Substitutions in an antibody Fv against a DUF3617 family protein

Target, a DUF3617 family protein from the Rhizobium/Agrobacterium group: MKCCLYTAIALTYLGITGAAFADETPFLQSLAGDWIGGGMMKRSTSSSPINLDCNFKTQASGEALSMKGTCRGMIVITRAVSASIKANGTQYAGTYIGPSGGISGLQGKRSGEAINLAVRWSRVINGDRSATMTIQRVDANAIRIRTVDKDPTSGQQVVTSEINLRRD

Starting Fv, numbered sequentially along each chain: VH: QVQLKESGPGILQPSQTLSLTCSFSGFSLSDEFVGVSWIRQPSGKGLEWLAHINDLDEKSYNPSLKSRLKISKDTSNNQVFLKITSVDTADTATYYCVQHSEGYWGQGTSVTVSS VL: DIVLTQSPGSLAVSLGQRATISCRASESLSKAFGKSMHWYQQKPGQPPKLLIYRVSTRHSGIPDRFSGSGSRTDFTLTINPVEADDVATYYCQQQDGNIFTFGAGTKLEIK

Predicted complex (target, then binder):
């Protein structure tokens, strides 16, 4: 084995050290843009779904991502929806205002194509203040935002919202 | 089943404030994705949307009338209110309360502004 | 501000024929999220009734002889075949987020 391999590894470590702590930027930039789509939400784990149409604008700045948009349900009701998340190394933290309103906390990390977030609701919903959210890059032109909560009676995990977006 | 009923003064004079009440049943503004509008119609004329309020207390107004309109709600009593300040004869109309999220209309209340 | 132009102002149609009512928006709806078009029927002495929402979706209980279509600036309500019960004034309504605007109305009569 040649000493040049270890020297290249040392340069890689220096680059990795600096770039790795800054490097969620490419993933977050890939989520930036104008998005249109929809899906559903449930008022509770046992409720019937409400169909949604949604339009979002996302902006990436450094290791921060903001999302603002509107979802429409029923015949004429519209809801402002927003999220703001920031990476610090491999960890994500932020806030979320969904179609039901209220400010919720987000905390988690990315695994591959998905940012996996623990949700802390502003109030008790479905028996506690906890749920999970996934912001997934499905492909270059598609994002899925999914929330899963636990049914307090059965203990089953239920998808309580799913919004499928395509680049506009 | 959804029902809405409007009430108001019937007759008032120019420069007064028109106060309208919508009393409803079959839904609540504590339910998600619910909204109530006020819409008016002068006799023999078309419809004009005035204001909307939803379950999150978000309010919107007809831009041409916004400075004169105030919408509010009392969720516990199933009521929505509209005030129109500085009325004149152009405000003479039938006023409808509408559960706009699902398209249910009240029967309307007649308001006449007479000099 | 959005201006809606309904045409014609009135029309008379024979029973069993097609009635076509037009609504033109001053701004395109095709790419603006939160913008849509709705259609209402109002019979004399009654409140309006929702027929069609979001351009082409019939409201519950509305028979399929009522249909809506259109895009961008031009929208159409079609009644085919026209029945005697359809004598009414028809309104288009644009939605832009939480702001709503009505057209001036079209009176339908049977000749």
């Amino acid at each position: 084995m040649k000493c040049c391999l270890y020297t290249a590894i040392a340069l890689t470590y220096l680059g990795i050290t600096g770039a790795a702590f800054a490097d969620e930027t490419p993933f977050l930039q890939s989520l930036a843009g104008d998005w249109i789509g929809g899906g559903m939400m449930k008022r509770s784990t046992s409720s019937s779904p409400i169909n949604l149409d949604c339009n979002f604008k996302t902006q990436a700045s450094g290791e921060a991502l903001s999302m603002k948009g509107t979802c429409r349900g029923m015949i004429v009701i519209t809801r402002a929806v927003s999220a703001s998340i920031k990476a610090n190394g491999t960890q994500y933290a932020g806030t979320y205002i969904g179609p039901s309103g209220g400010i919720s906390g987000l905390q988690g990390k990315r695994s591959g194509e998905a940012i996996n977030l623990a949700v802390r609701w502003s109030r008790v919903i479905n028996g506690d203040r906890s749920a999970t959210m996934t912001i997934q890059r499905v492909d270059a032109n598609a994002i899925r935002i999914r929330t899963v909560d636990k049914d307090p009676t059965s203990g089953q995990q239920v998808v309580t919202s799913e919004i499928n977006l395509r680049r506009d | 089943q959804v029902q809405l009923k409007e009430s108001g003064p019937g007759i008032l004079q120019p420069s007064q404030t028109l106060s309208l009440t919508c009393s409803f049943s079959g839904f609540s503004l504590s339910d998600e994705f619910v909204g109530v509008s006020w819409i008016r119609q002068p006799s023999g004329k078309g419809l004009e949307w005035l204001a909307h309020i939803n379950d999150l207390d978000e309010k919107s107004y007809n831009p041409s009338l916004k400075s004169r309109l105030k919408i509010s709600k009392d969720t516990s009593n199933n009521q929505v209110f509209l005030k129109i300040t500085s009325v004149d004869t152009a405000d003479t109309a039938t006023y409808y309360c509408v559960q706009h999220s699902e398209g249910y209309w009240g029967q309307g209340t007649s308001v006449t502004v007479s000099s | 501000d959005i201006v809606l132009t309904q045409s014609p102002g009135s029309l008379a149609v024979s029973l069993g024929q097609r009635a076509t009512i037009s609504c033109r928006a001053s701004e395109s709806l095709s790419k603006a999220f939160g913008k849509s078009m709705h259609w209402y029927q109002q019979k004399p002495g009654q409140p309006p009734k929702l027929l069609i929402y979001r351009v082409s979706t019939r409201h519950s209980g509305i028979p399929d002889r009522f249909s809506g279509s259109g895009s961008r600036t031009d929208f159409t309500l079609t009644i085919n075949p026209v029945e005697a019960d359809d004598v009414a004034t028809y309104y288009c309504q644009q939605q832009d987020g939480n702001i709503f605007t009505f057209g001036a109305g079209t009176k339908l009569e049977i000749k």

All structures and binding outcomes here are computed predictions, not laboratory measurements.

1. Heavy-chain Phe33Ser scores far below the starting design, which remains the parent. The phenylalanine, in CDR-H1, lies against target Met41, Ile50, Leu52, Gly73, Met74, Ile77, Arg79 and Pro99. The mutant cannot be placed reliably, but a small polar serine probably leaves this largely hydrophobic patch uncovered.

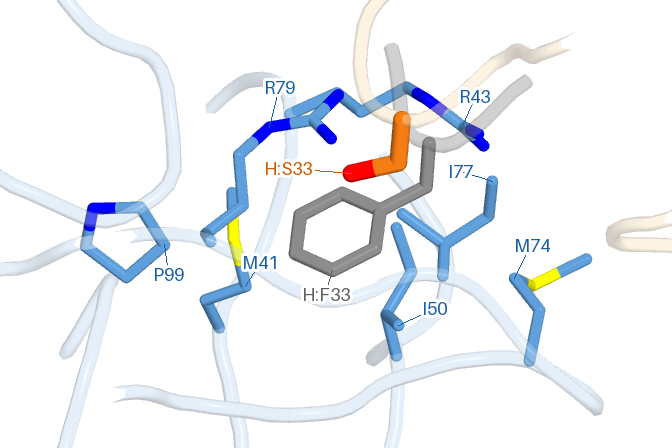
Heavy-chain Phe33Ser overlaid on the parent's pose near target Met41, Met74 and Ile77, with the old side chain gray, the new orange and target residues blue. Only one of the repeated predictions is pictured each time, with dashes for its possible hydrogen bonds; the description keeps to bonds found in a majority of the models.

2. Heavy-chain Asp55Glu with light-chain Phe33Tyr/Tyr53Met weakens predicted binding. In the parent, the aspartate forms a salt bridge with target Arg79, the phenylalanine contacts target Ile36, Asp53, Cys54, Asn55 and Thr70, and the tyrosine meets target Ile75. The mutant's pose is uncertain, and no one substitution can be blamed.

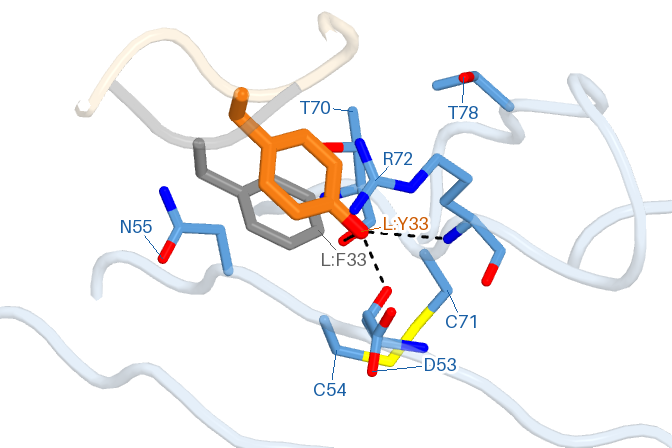
Light-chain Phe33Tyr beside target Asp53, Asn55 and Thr70.

3. Light-chain Phe33Trp leaves predicted binding essentially unchanged and is not kept. The larger CDR-L1 ring holds the same target contacts, except that Arg72 replaces Thr70. This strand surface seems to accept either aromatic without rewarding extra size.

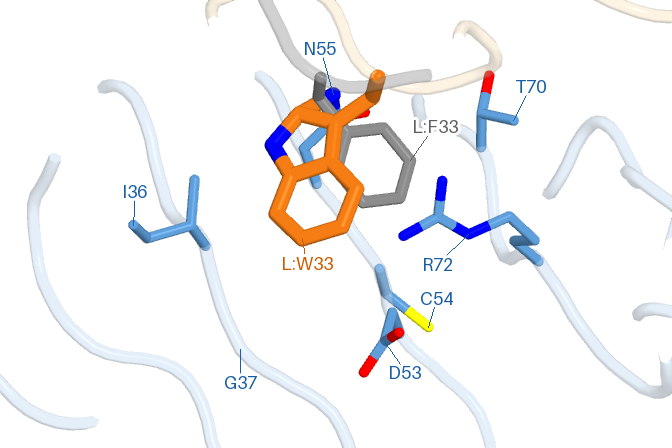
Light-chain Phe33Trp with target Ile36, Asp53, Thr70 and Arg72.

4. Light-chain Tyr53Leu is predicted to destabilize the complex. This framework tyrosine rests on Ile75 in a target loop. No dependable pose emerges with leucine, but the result suggests that hydrophobicity alone cannot replace the ring's reach and flat face.

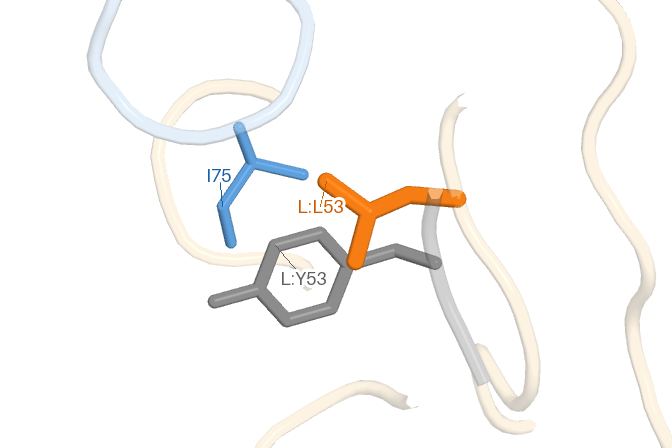
Light-chain Tyr53Leu next to target Ile75.

5. With heavy-chain Phe33Val, predicted binding is much weaker. The model cannot settle on an arrangement for this complex. Valine is nonpolar, but on its own is probably too short to cover the patch around target Met41, Met74 and Ile77.

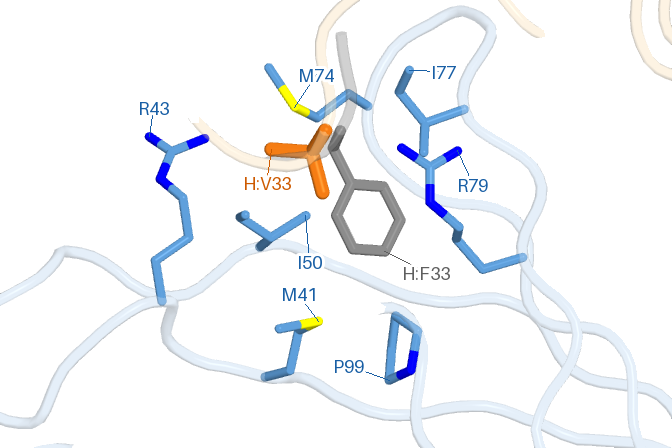
Heavy-chain Phe33Val among target Met41, Ile50, Met74 and Ile77.

6. Light-chain Asn98Asp scores about level with the parent, which stays. The CDR-L3 asparagine only grazes target Val76 and Thr78, and aspartate makes no lasting contact, so the new charge apparently has little to act on.

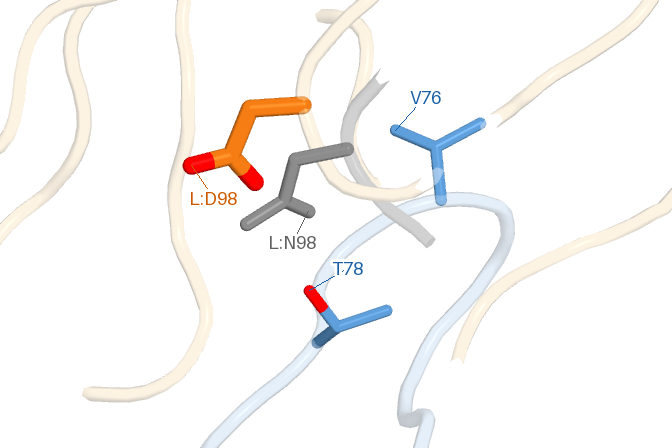
Light-chain Asn98Asp near target Val76 and Thr78.

7. Heavy-chain Phe33Ile/Gly35Gln/His100Ser makes little difference to predicted binding and is not adopted. Isoleucine covers less than the ring did, touching target Arg43, Ile50 and Ile77. Glutamine packs against target Ile77, which glycine hardly reached, and serine keeps the histidine's contact with target Val76. Heavy-chain Leu56 gains target Pro99, while heavy-chain Glu32 loses its packing on target Arg43 and Ser100 and its hydrogen bond to the latter. Added packing at position 35 may offset the missing ring, though the effects cannot be separated.

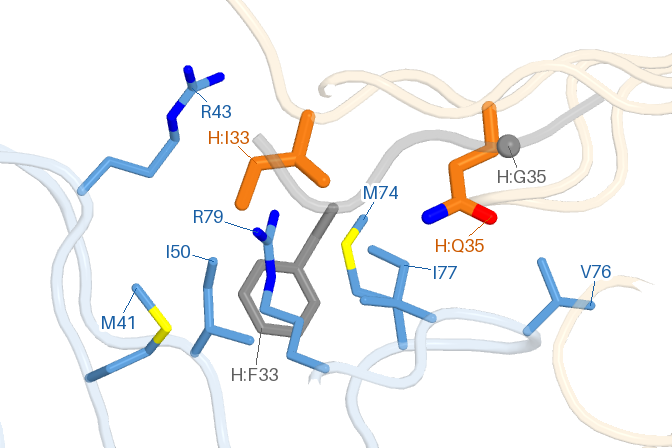
Heavy-chain Phe33Ile/Gly35Gln with target Arg43, Ile50 and Ile77.

8. Light-chain Tyr53Gly reduces predicted binding. Glycine scarcely reaches target Ile75, and although light-chain Arg54 now leans on that residue, it apparently cannot make up for the aromatic ring.

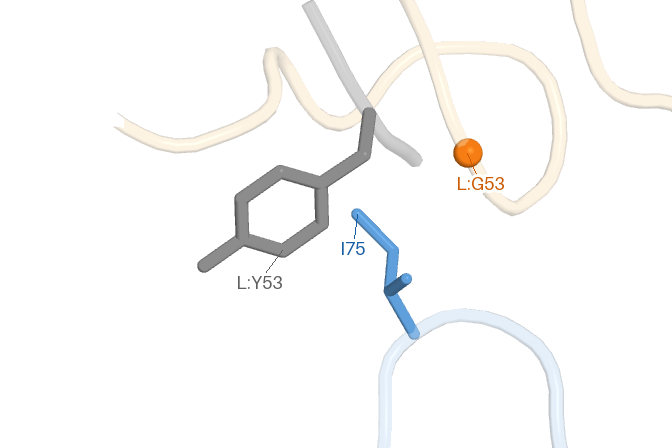
Light-chain Tyr53Gly beside target Ile75.

9. Heavy-chain Asp55Trp scores below the parent. The mutant's geometry is unresolved, but a bulky neutral indole in CDR-H2 cannot reproduce the salt bridge to target Arg79, a likely source of the loss.

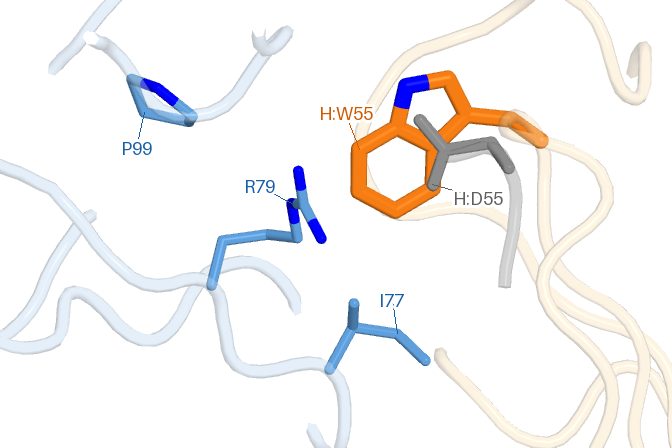
Heavy-chain Asp55Trp near target Ile77, Arg79 and Pro99.

10. Light-chain Asn98Thr improves predicted binding and becomes the parent. Asparagine brushed target Val76 and Thr78, whereas threonine has no persistent target partner. Light-chain Phe33 picks up target Cys71, so an indirect effect on loop shape is possible, but the contacts do not clearly explain the gain.

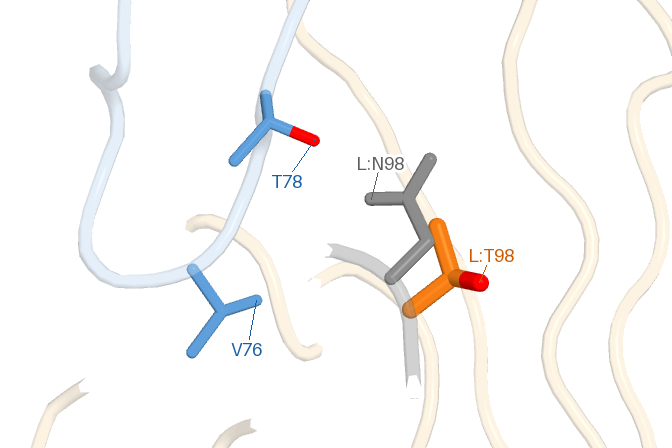
Light-chain Asn98Thr near target Val76 and Thr78.

11. Heavy-chain Asp55Glu with light-chain His38Phe/His59Lys is predicted to destabilize the complex severely. Glutamate preserves the salt bridge to target Arg79. Phenylalanine contacts target Ile75 where histidine contacted Val76, lysine gives up a faint touch on target Ile75, and heavy-chain Ser101 loses target Ile77. A disturbed fit around this target loop is plausible, though no substitution is isolated.

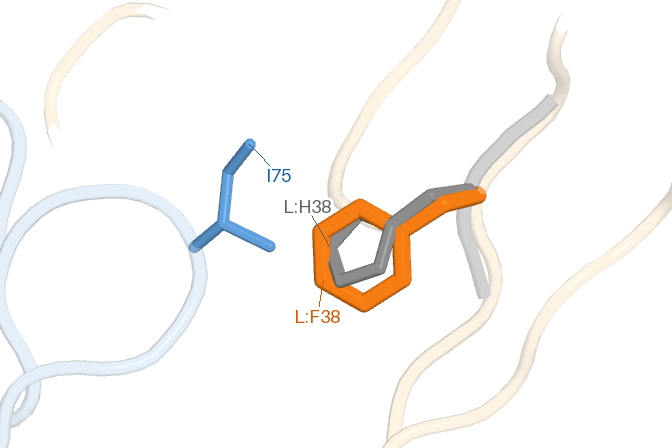
Light-chain His38Phe beside target Ile75, with the parent overlaid on the mutant's pose.

12. For heavy-chain Phe33Tyr/Leu56Asn/Ser101Lys, predicted binding is greatly reduced. In the parent, these positions respectively meet the hydrophobic patch, target Arg79 and target Ile77. Each substitution adds polarity or charge at a packing contact, which may be costly to bury, but without a trustworthy pose the cause stays open.

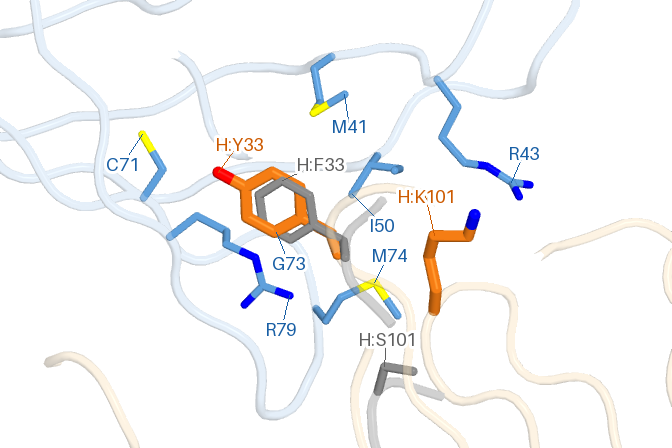
Heavy-chain Phe33Tyr/Ser101Lys with target Met41, Met74 and Arg79.

13. Heavy-chain Gly35Ala is predicted to stabilize the complex and is carried forward. Alanine packs against target Ile77, which glycine only skimmed. Its methyl group probably fills a small gap between CDR-H1 and the target, consistent with the contact glutamine makes in mutant 7.

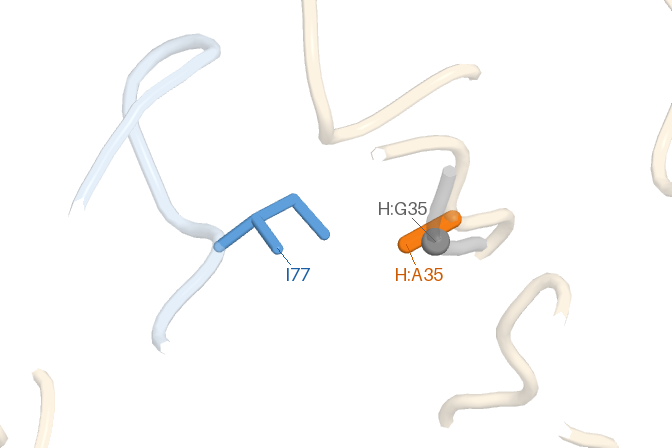
Heavy-chain Gly35Ala next to target Ile77.

14. Heavy-chain Glu32Gln/His52Tyr with light-chain Gly34Ser gives stronger predicted binding and is the new parent. Glutamine retains the hydrogen bond from its own backbone to target Arg43 and adds one to that residue's backbone, perhaps because an amide can donate where a carboxylate cannot. Its hydrogen bond to target Ser100 gives way to packing. Tyrosine lightly touches target Ile77, where histidine had no steady contact, and serine firms up glycine's marginal contact with target Thr78. The backbone of light-chain Phe33 also gains a hydrogen bond to target Arg72. The credit belongs to the set.

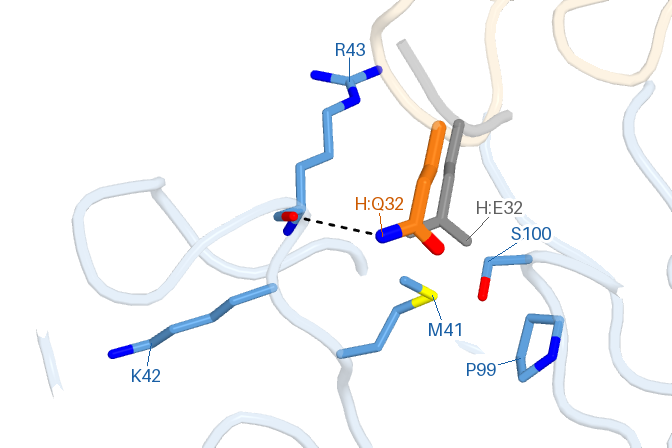
Heavy-chain Glu32Gln with target Arg43 and Ser100.

15. Heavy-chain Gln32His/Phe33Thr/Asp55Phe scores far below the parent. Histidine touches target Met41 but lacks the glutamine's hydrogen bonds. Threonine hydrogen-bonds to target Arg43 and packs only against it, Ile50 and Met74. The new phenylalanine meets target Ser100 in place of the salt bridge to Arg79, and heavy-chain Leu56 also leaves that arginine. Heavy-chain Asp31 and Glu58 gain salt bridges to target Arg43 and Arg79 respectively, and heavy-chain Ser101 gains a backbone hydrogen bond with target Ile75. These polar additions apparently cannot repay the combined losses.

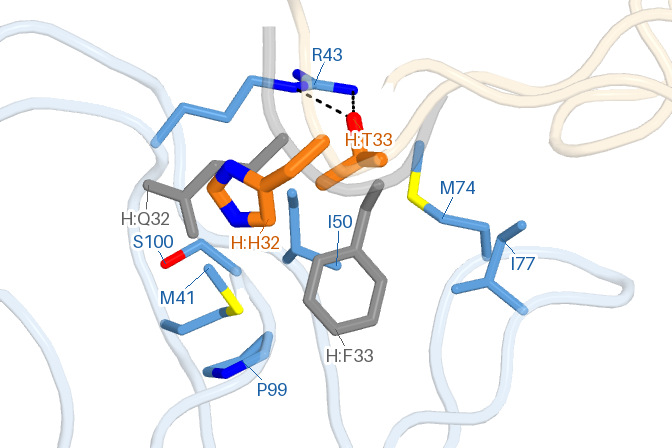
Heavy-chain Gln32His/Phe33Thr among target Met41, Arg43, Ile50 and Met74.

16. Light-chain Gln95Met sharply weakens predicted binding. The CDR-L3 glutamine both packs against target Val76 and hydrogen-bonds to its backbone, while methionine keeps only the packing. Heavy-chain Gln32 also loses its bond to the target Arg43 backbone, and heavy-chain Ser101 loses target Ile77. Since the two side chains are similar in size, the amide probably helps hold the target loop in position.

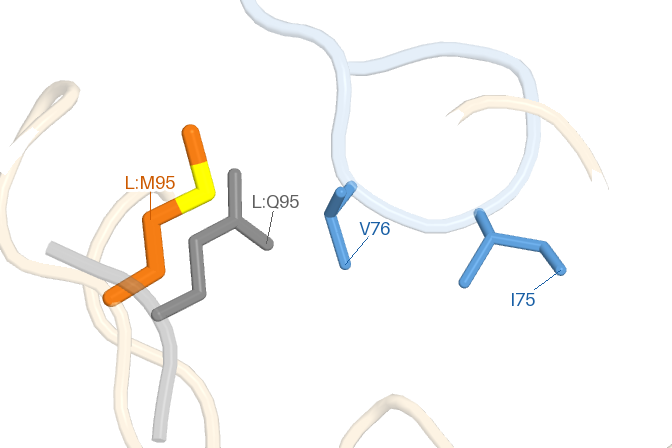
Light-chain Gln95Met beside target Ile75 and Val76.

17. With heavy-chain Tyr52Leu, predicted binding is reduced. Leucine loses the CDR-H2 tyrosine's slight contact with target Ile77. Yet heavy-chain Ser101 gains packing on target Met74 and a backbone hydrogen bond with Ile75, and light-chain Arg54 bonds to the target Met74 backbone, so the contacts do not readily account for the decline.

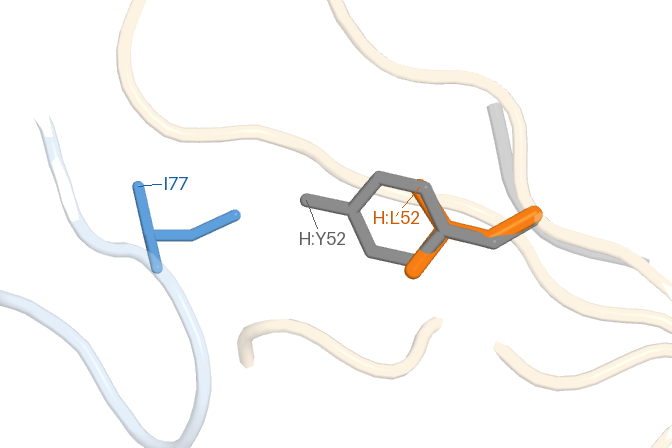
Heavy-chain Tyr52Leu near target Ile77.

The best design overall is mutant 14, carrying heavy-chain Glu32Gln/Gly35Ala/His52Tyr and light-chain Gly34Ser/Asn98Thr. It scores far above the starting design, and its interface is modelled with confidence.

Final Fv: VH: QVQLKESGPGILQPSQTLSLTCSFSGFSLSDQFVAVSWIRQPSGKGLEWLAYINDLDEKSYNPSLKSRLKISKDTSNNQVFLKITSVDTADTATYYCVQHSEGYWGQGTSVTVSS VL: DIVLTQSPGSLAVSLGQRATISCRASESLSKAFSKSMHWYQQKPGQPPKLLIYRVSTRHSGIPDRFSGSGSRTDFTLTINPVEADDVATYYCQQQDGTIFTFGAGTKLEIK

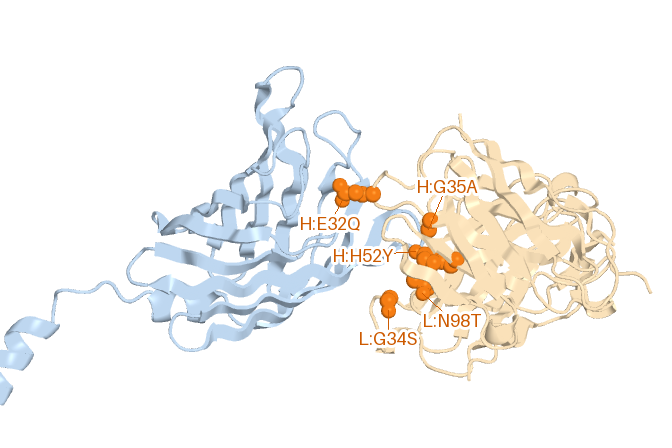
The final complex, with the target pale blue, the binder pale orange and side chains that differ from the start as orange spheres.

The predictions favor a binder that covers the target's hydrophobic patch around Met41, Ile50, Met74 and Ile77 while gripping its Ile75–Val76 loop. For the patch, they favor phenylalanine at heavy-chain 33, supported by alanine rather than glycine at heavy-chain 35. For the loop, they favor the ring of light-chain Tyr53 on target Ile75 and the amide of light-chain Gln95 on the target Val76 backbone, with light-chain His38 and Phe100 and heavy-chain His100 around that valine.

They also favor an acidic residue at heavy-chain 55 opposite target Arg79 and, for unclear reasons, tyrosine over leucine at heavy-chain 52 and threonine at light-chain 98. Heavy-chain Gln32 and light-chain Ser34 are supported only as part of a set, while light-chain 33 accepts phenylalanine or tryptophan. The predictions argue against shrinking heavy-chain Phe33 on its own, removing the ring at light-chain 53, or trading the polar groups of heavy-chain Asp55 and light-chain Gln95 for hydrophobic side chains.